# Substitutions in a nanobody against a haloacid dehalogenase-like hydrolase

The starting design was a nanobody (VHH) modelled against a haloacid dehalogenase-like hydrolase from the Terrabacteria group, possibly a single domain of it. Nothing was measured in the laboratory: all structures and binding outcomes were computed.

Target sequence: MKKYILFDHDGVLVDTEFWYYKAGERALADIGFTLDKDQYLRDMTQSLGTWSQARAAGIDEQTISKQREVRNVYYQEYLRTEAIEIEGVVEALAELSKYVRMPS

Starting nanobody: QVQLQESGGGLVQAGGSLRLSCKASGITLRHRLVTWYRQAPGKERELVALIFSRWLLDTVDSVKGRFTISRDNVQNTVYLEMNNLKPEDTAVYYCNAKRGFSPPQYWGQGTQVTVSS

Predicted starting complex, target first:
Amino acid sequence: MKKYILFDHDGVLVDTEFWYYKAGERALADIGFTLDKDQYLRDMTQSLGTWSQARAAGIDEQTISKQREVRNVYYQEYLRTEAIEIEGVVEALAELSKYVRMPS
Amino acid sequence: QVQLQESGGGLVQAGGSLRLSCKASGITLRHRLVTWYRQAPGKERELVALIFSRWLLDTVDSVKGRFTISRDNVQNTVYLEMNNLKPEDTAVYYCNAKRGFSPPQYWGQGTQVTVSS
């Protein structure tokens, strides 16, 4: 496995907030709802959660609770899979490290 | 003690530009929803722009293409870059920070933006 150097100046390289949103989008799509990004952010300003549209449409709390668990599963899948986005950065850094040796 | 401090307001002629800053102490703006609101005299406070992450951000239609929101996690600061300013943009601008959907939130004191024609 090729060694590489990570620059940890700004913290997290993965946008966890984005993938949490995508997981919610997918879990809502499973039950017939489209999660709009702009409305998601505006709902957040009002402390209205991801499931507010489903509640307003009359979806029961048991279904919402199940889909919340499904969202958590999707989120973990995205976090594991989307290391590829970081992989692209890691591959670029690995190419750079052929010319410079730096600890991580 | 948590504090949000807005700065960068002032008097500018129509067509001009300003950059507002919202600097936090006592909390980290990373992983928080940061929202700019504005309030003109006699009007209700209105949302202008918000950022939760670099891929989760938006501006309202009335300022789209003129205003840009961004975050610098190292400086713990959120910016609102305002270009092509118009007299109707005159207001006190406030920043607000929330931890996602949780109800607790923090407000800055506001910074005045005045756009003369």
């Amino acid at each position: 496995m090729k060694k590489y150097i990570l620059f940890d100046h700004d913290g997290v390289l993965v946008d966890t907030e984005f993938w949490y949103y995508k997981a919610g989008e997918r879990a809502l799509a499973d039950i017939g709802f489209t999660l709009d990004k702009d409305q998601y952010l505006r709902d957040m300003t009002q402390s209205l959660g991801t499931w507010s549209q489903a509640r307003a449409a009359g979806i029961d709390e048991q279904t919402i609770s199940k889909q919340r668990e499904v969202r958590n599963v999707y989120y973990q899948e995205y976090l594991r899979t989307e290391a590829i986005e970081i992989e692209g950065v890691v591959e670029a850094l690995a190419e750079l490290s052929k010319y410079v040796r730096m600890p991580s | 003690q948590v504090q949000l401090q807005e700065s960068g307001g002032g008097l500018v002629q129509a067509g001009g530009s300003l950059r507002l800053s919202c600097k936090a102490s006592g909390i980290t703006l990373r992983h928080r929803l940061v929202t700019w609101y504005r309030q003109a005299p006699g009007k209700e406070r209105e949302l202008v722009a918000l950022i939760f992450s670099r891929w989760l951000l938006d501006t309202v239609d009335s300022v789209k293409g003129r205003f840009t929101i961004s975050r610098d996690n190292v400086q713990n600061t959120v910016y609102l870059e305002m270009n092509n300013l118009k007299p109707e943009d005159t207001a006190v601008y406030y920043c607000n920070a929330k931890r996602g959907f949780s109800p607790p939130q923090y407000w800055g004191q506001g910074t005045q933006v005045t756009v003369s024609s």

Numbering is sequential along each chain rather than following an antibody scheme. In CDR1, Arg30 touched target Gly11, His31 hydrogen-bonded to target Glu17, and Leu33 lay against target Met44 and Thr45. In CDR2, Leu50, Phe52, Trp55 and Leu56 covered a largely helical surface including target Phe18, Tyr21 and Leu41. Ser53 hydrogen-bonded to target Asp15, and Asp58 formed a salt bridge with target Arg42. From CDR3, Lys98 and Phe101 reached the target loop around Ser47.

Each candidate carried substitutions in the nanobody and was compared with the incumbent, the best design so far.

## p.Phe101Trp

The substitution p.Phe101Trp was a predicted gain for binding. Phe101 had rested against target Tyr40, Met44, Leu48 and Gly49, with a backbone hydrogen bond to Ser47. Tryptophan kept all this and also packed against target Asp43, Ser47 and Thr50, suggesting that its larger ring filled the helix-loop junction better. This candidate became the incumbent.

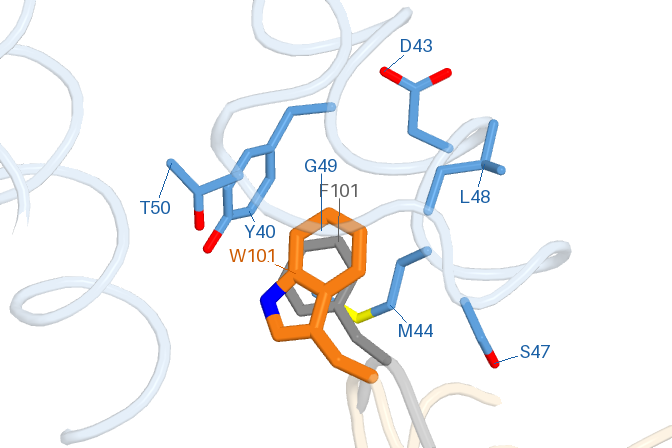
Position 101 in p.Phe101Trp, with the old side chain gray, the new one orange, and target residues including Tyr40, Met44 and Leu48 blue. These views use one predicted model apiece and draw its polar contacts as dashes; the text counts only contacts that most of the models share.

## p.Arg30Asn + p.Ser53Ala + p.Asp58Glu + p.Trp101Val

Predicted affinity following these substitutions turned out far lower, and the nanobody could not be placed reliably. Alanine lacked the hydroxyl Ser53 offered target Asp15, and valine was much smaller than Trp101. Either could have mattered, but neither was isolated.

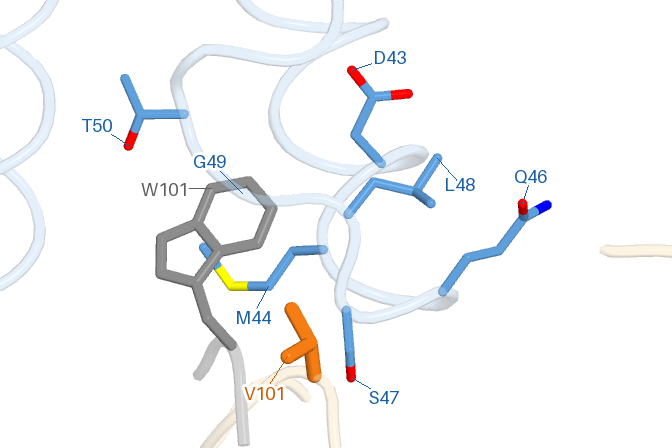
The p.Trp101Val substitution, overlaid on the earlier pose, near target Met44, Ser47 and Leu48.

## p.Asp58Tyr

In summary, p.Asp58Tyr was a neutral change in the model. Asp58 had paired with target Arg42 but sat beside the like-charged Asp38. Tyrosine packed against both and hydrogen-bonded to the arginine, so relief from repulsion may have offset the lost salt bridge. Nanobody Arg30 also left target Val12, which it touched in the incumbent. The substitution was not kept.

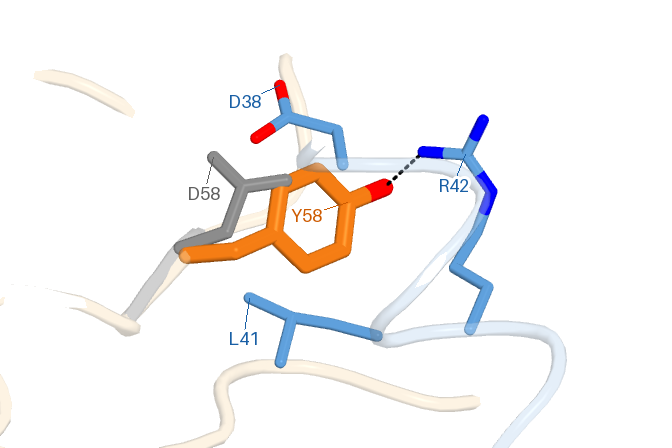
The p.Asp58Tyr substitution beside target Asp38, Leu41 and Arg42.

## p.Arg30Leu + p.Ser53Arg + p.Arg54Ile + p.Ser102Gln

This candidate's computed affinity was greatly diminished versus the incumbent, with no dependable binding geometry. Arg54 had only grazed target Asp15, and Ser102 had bonded to target Ser47 through its backbone. Arginine at 53 might have complemented Asp15 in charge yet been too long for the space, though the cause remained unresolved.

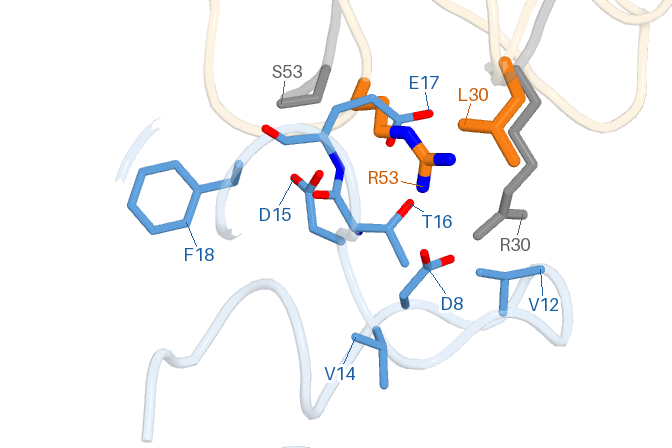
The p.Ser53Arg and p.Arg30Leu substitutions, overlaid on the earlier pose, near target Val12, Asp15 and Glu17.

## p.Thr28Ile + p.Phe52Val + p.Trp55Ile + p.Trp101Phe

Together these were a large predicted loss for binding, leaving the placement uncertain. Thr28 had made no steady contact, but Phe52 had covered target Glu17, Leu41 and Met44, and Trp55 had met target Phe18. Phe101 had supported a pose in the starting design, so shrinking several aromatic side chains together was a likelier cause than that reversal alone.

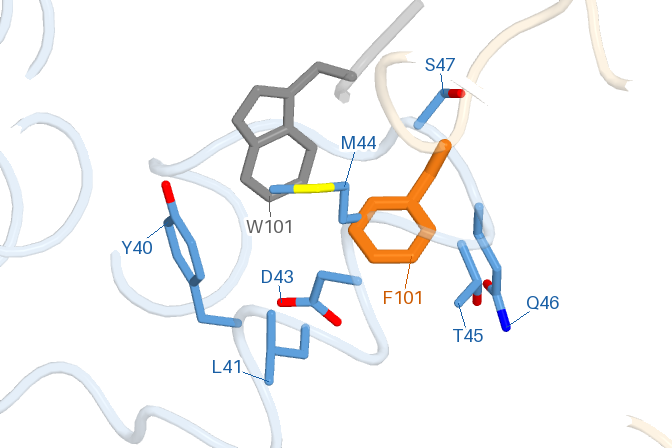
The p.Trp101Phe substitution, overlaid on the earlier pose, near target Tyr40, Met44 and Ser47.

## p.Phe52Arg + p.Ser53Tyr + p.Leu56Tyr + p.Asp58Glu

Modelled affinity after this combination came out far lower, and no convincing complex emerged. Leu56 had nestled among target Glu17, Phe18, Tyr21, Lys37 and Leu41. Extra bulk there and at 53, plus a charge at the hydrophobic position 52, plausibly disrupted the fit of CDR2.

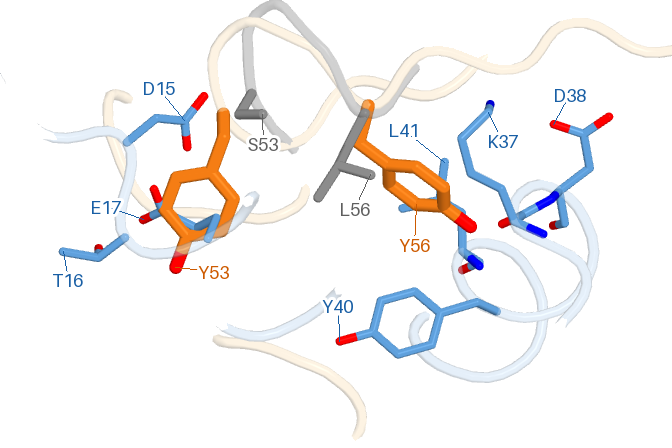
The p.Leu56Tyr and p.Ser53Tyr substitutions, overlaid on the earlier pose, near target Asp15, Glu17 and Lys37.

## p.Ser53Asn + p.Leu56Met + p.Leu57Tyr + p.Trp101Thr

The predicted verdict on this set was a major setback, with no trustworthy pose. Leu57 had bonded to target Lys37 through its backbone, which tyrosine could in principle also do. Threonine could hardly replace the broad ring of Trp101, but the accompanying CDR2 substitutions prevented assigning blame.

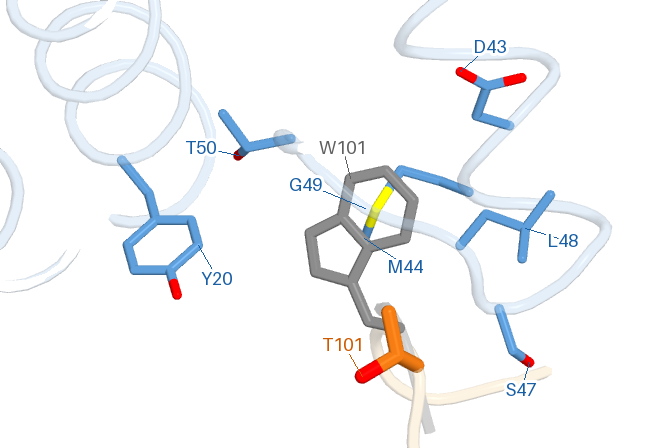
The p.Trp101Thr substitution near target Met44, Ser47 and Leu48.

## p.His31Gly + p.Phe52Leu + p.Leu57Ile + p.Asp58Tyr

Here computed affinity improved over the incumbent. Gly31 gave up the histidine's hydrogen bond to target Glu17, and Arg30 slipped off target Val12. Leu52 preserved the packing against target Glu17, Leu41 and Met44, while Ile57 kept the backbone bond to target Lys37. Tyr58 replaced the salt bridge with a hydrogen bond to target Arg42 and lay against Asp38, Leu41 and Arg42.

Because Tyr58 alone had been neutral, the gain seemed to need at least one other substitution, though the contacts did not reveal which. All four were carried forward in the new incumbent.

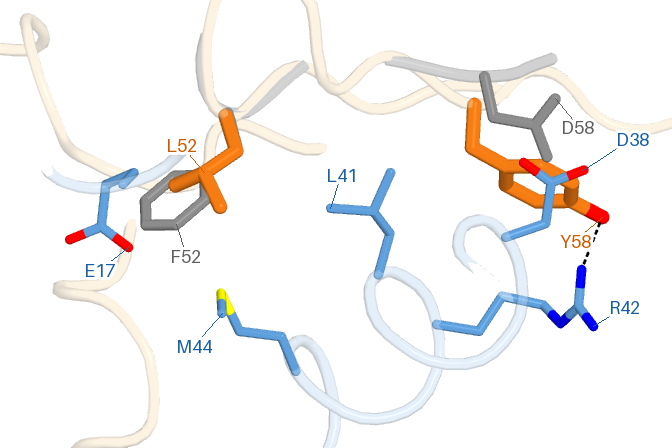
The p.Asp58Tyr and p.Phe52Leu substitutions against target Glu17, Asp38, Leu41, Arg42 and Met44.

## p.Leu50Asp

The substitution p.Leu50Asp was a loss for predicted binding. Aspartate traded packing on target Leu41 for a salt bridge with Arg42, and nanobody Lys98 stopped packing on target Thr45. The ion pair apparently could not repay the cost of putting a charge beside a hydrophobic surface.

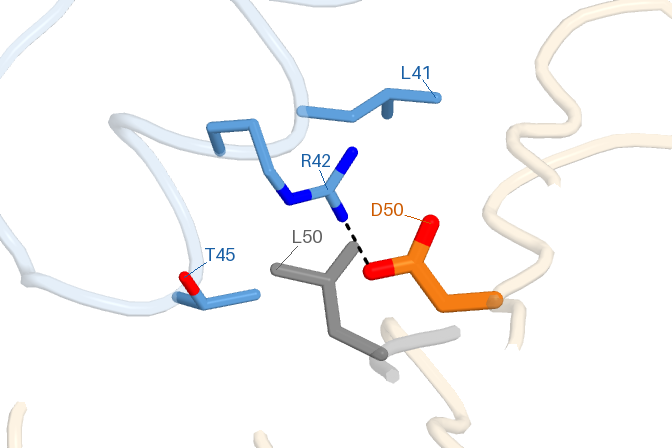
The p.Leu50Asp substitution near target Leu41, Arg42 and Thr45.

## p.Arg30Val

Expected affinity following p.Arg30Val turned out essentially unchanged. Arg30 had only brushed target Asp10 in this incumbent, whereas valine settled against target Val12. That small contact seemed to add little, and the incumbent stayed.

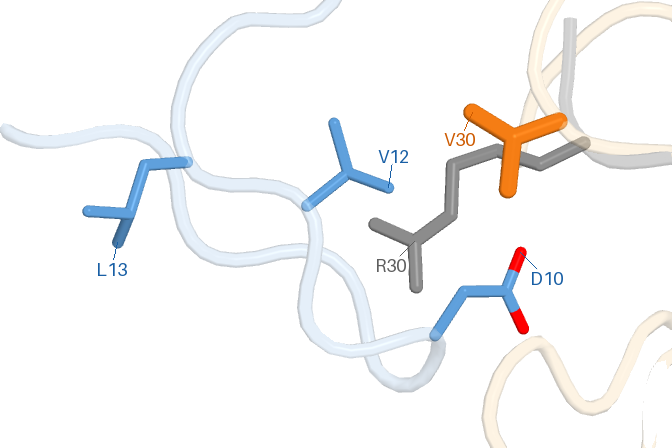
The p.Arg30Val substitution near target Asp10, Val12 and Leu13.

## p.Arg30Trp + p.Leu52Met + p.Trp101Leu + p.Pro103Leu

Overall, this combination was a severe setback in the model. Trp30 reached target Val12, Met52 kept the leucine's partners, and Leu103 lost the proline's faint touch on target Ser47. Leu101 packed only against target Ser47 and Gly49, without the tryptophan's hydrogen bonds to Ser47 and Thr50.

Nanobody Ser102 also lost its bond to target Ser47, and Lys98 exchanged packing on target Thr45 for a bond to its backbone. The weakened CDR3 grip was the likeliest explanation.

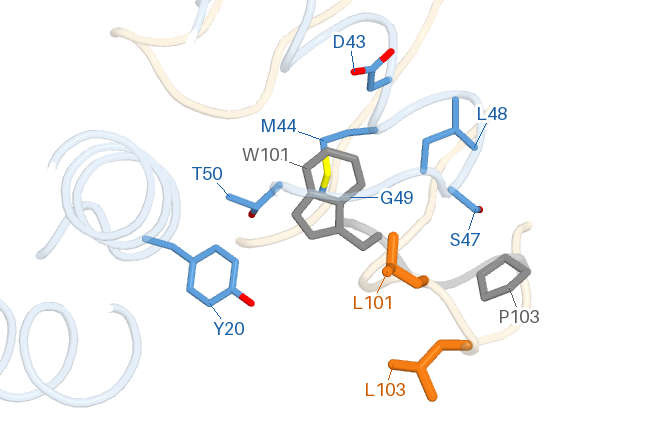
The p.Trp101Leu and p.Pro103Leu substitutions near target Met44, Ser47 and Gly49.

## p.Leu52Pro

With p.Leu52Pro, predicted affinity fell far below the incumbent's. Proline still touched target Leu41 and Met44 but not Glu17, and nanobody Leu56 came off target Lys37. New contacts from Arg30 to target Val12 and Trp55 to target Asp15 did not compensate. Proline restricts the backbone and lacks an amide hydrogen, so it may have distorted CDR2.

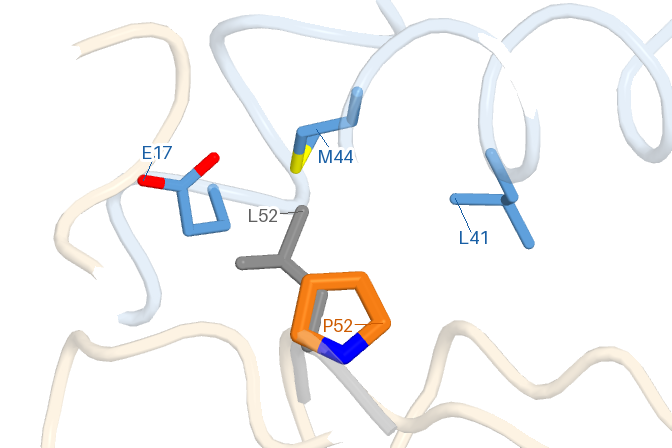
The p.Leu52Pro substitution beside target Glu17, Leu41 and Met44.

## p.Arg30Thr

The substitution p.Arg30Thr was computed to be binding-neutral and was not adopted. The arginine's marginal approach to target Asp10 gave way to no steady contact, reinforcing the impression that position 30 was peripheral.

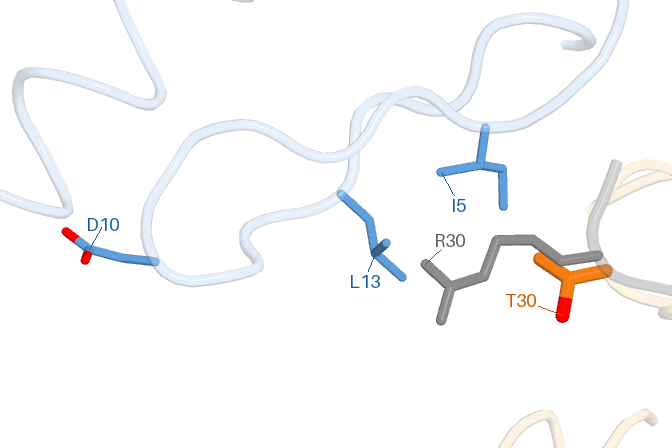
The p.Arg30Thr substitution with target Ile5, Asp10 and Leu13.

## p.Leu33Ile + p.Leu52Ile + p.Gly100Asp + p.Pro103Leu

Predicted affinity after these substitutions proved lower. Ile33 held target Met44 but lost Thr45, while Ile52 kept the leucine's partners. Position 100 shifted from grazing target Met44 to grazing Ser47, and Leu103 made no steady contact.

Target Lys37 lost nanobody Leu56 and Ile57, bonding instead to the Trp55 backbone, and Lys98 switched its bond from the backbone of target Met44 to that of Thr45. Several small displacements may have added up.

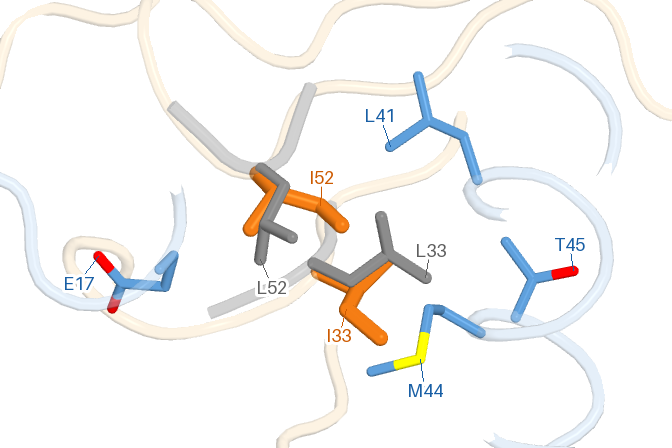
The p.Leu52Ile and p.Leu33Ile substitutions against target Glu17, Leu41, Met44 and Thr45.

## p.Leu33Tyr + p.Leu50Tyr + p.Ser53Ala + p.Leu56His

The modelled result for this set was a large setback, without a credible placement. The leucines had covered target Phe18, Tyr21, Leu41 and Met44, and their bulkier or more polar replacements may have fitted poorly. Alanine also removed the hydroxyl facing target Asp15.

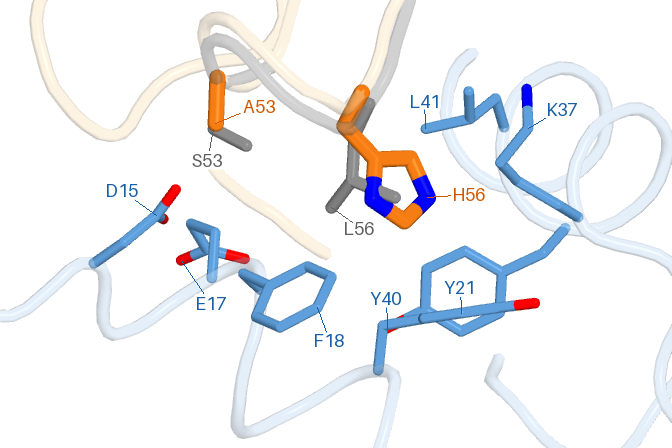
The p.Leu56His and p.Ser53Ala substitutions, overlaid on the earlier pose, near target Asp15, Phe18, Tyr21 and Leu41.

## p.Trp55Tyr

With p.Trp55Tyr, the incumbent's predicted affinity was retained. Tyrosine packed against target Phe18 as tryptophan had, suggesting that either aromatic ring sufficed. Trp55 remained in the incumbent.

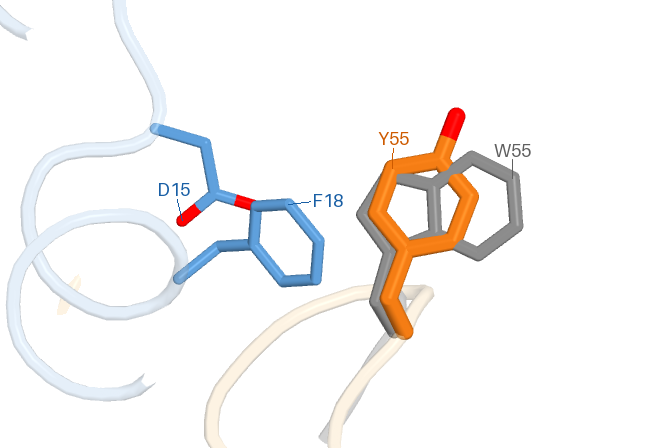
The p.Trp55Tyr substitution beside target Asp15 and Phe18.

## p.Ser53Phe + p.Tyr58Leu + p.Gly100Leu + p.Pro103Ala

These substitutions were a heavy loss for computed binding, and the pose became unreliable. Phe53 and Leu58 could not make the side-chain hydrogen bonds to target Asp15 and Arg42. Gly100 and Pro103 had scarcely contacted the target but may have shaped CDR3. No single cause could be separated.

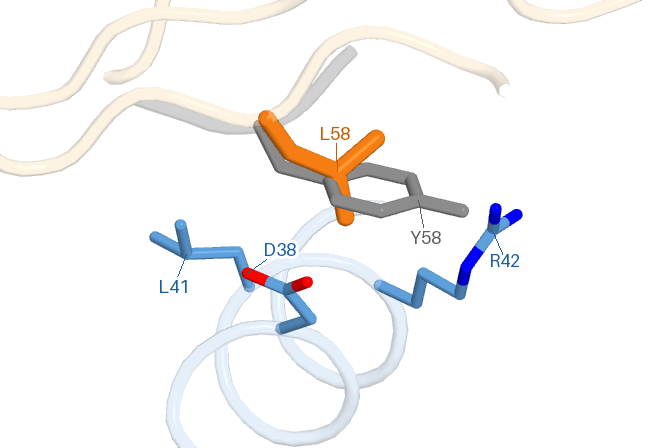
The p.Tyr58Leu substitution near target Asp38, Leu41 and Arg42.

## p.Lys98Thr

Modelled affinity following p.Lys98Thr turned out lower. Lys98 had packed on target Thr45 and hydrogen-bonded to Ser47 and the Met44 backbone, whereas the shorter threonine made no lasting contact. Nanobody Trp101 also lost packing on target Tyr40, Asp43 and Thr50, suggesting that the lysine helped seat the whole loop.

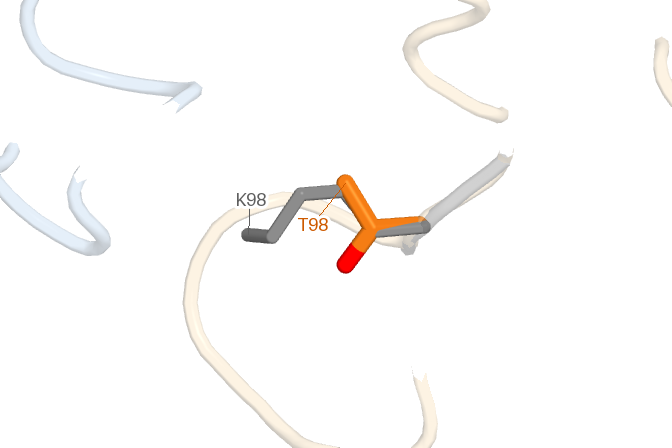
The p.Lys98Thr substitution, with the old binder overlaid on the new pose and no target residue close enough to draw.

## The resulting design

The best design was p.His31Gly + p.Phe52Leu + p.Leu57Ile + p.Asp58Tyr + p.Phe101Trp. It was predicted to bind far better than the start, with a confidently modelled interface.

Final nanobody: QVQLQESGGGLVQAGGSLRLSCKASGITLRGRLVTWYRQAPGKERELVALILSRWLIYTVDSVKGRFTISRDNVQNTVYLEMNNLKPEDTAVYYCNAKRGWSPPQYWGQGTQVTVSS

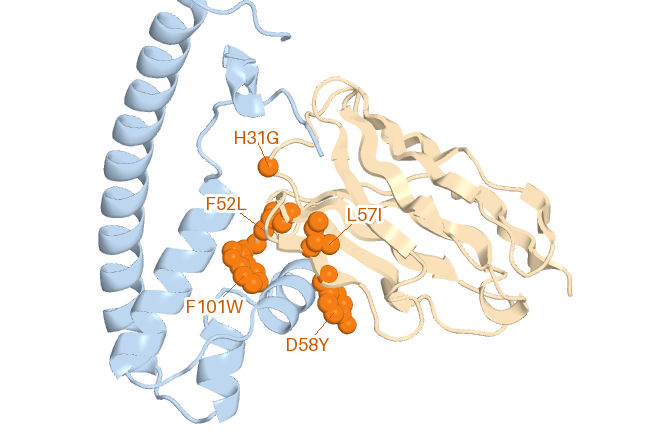
The whole final complex, with the target pale blue, the nanobody pale orange, and side chains that differ from the start as orange spheres.

## What this target wanted from a binder

The predictions favored a large aromatic at nanobody position 101, with tryptophan spanning target Tyr40, Met44 and the Ser47 loop, supported by the long, hydrogen-bonding Lys98. They also favored leucines at 33, 50, 52 and 56 over the hydrophobic stretch of target Phe18, Tyr21, Leu41 and Met44, and tryptophan or tyrosine at 55.

Around that core, Tyr58 suited target Asp38 and Arg42, though it gave no gain alone, and positions 57 and 102 supplied backbone hydrogen bonds. Ser53 facing target Asp15 looked worth keeping: every candidate that replaced it lost its pose, although always with other substitutions present. Position 30 tolerated valine or threonine without benefit.

The predictions argued against aspartate at 50, proline at 52 and threonine at 98 and, less directly, against small side chains at 101 or extra bulk within CDR2.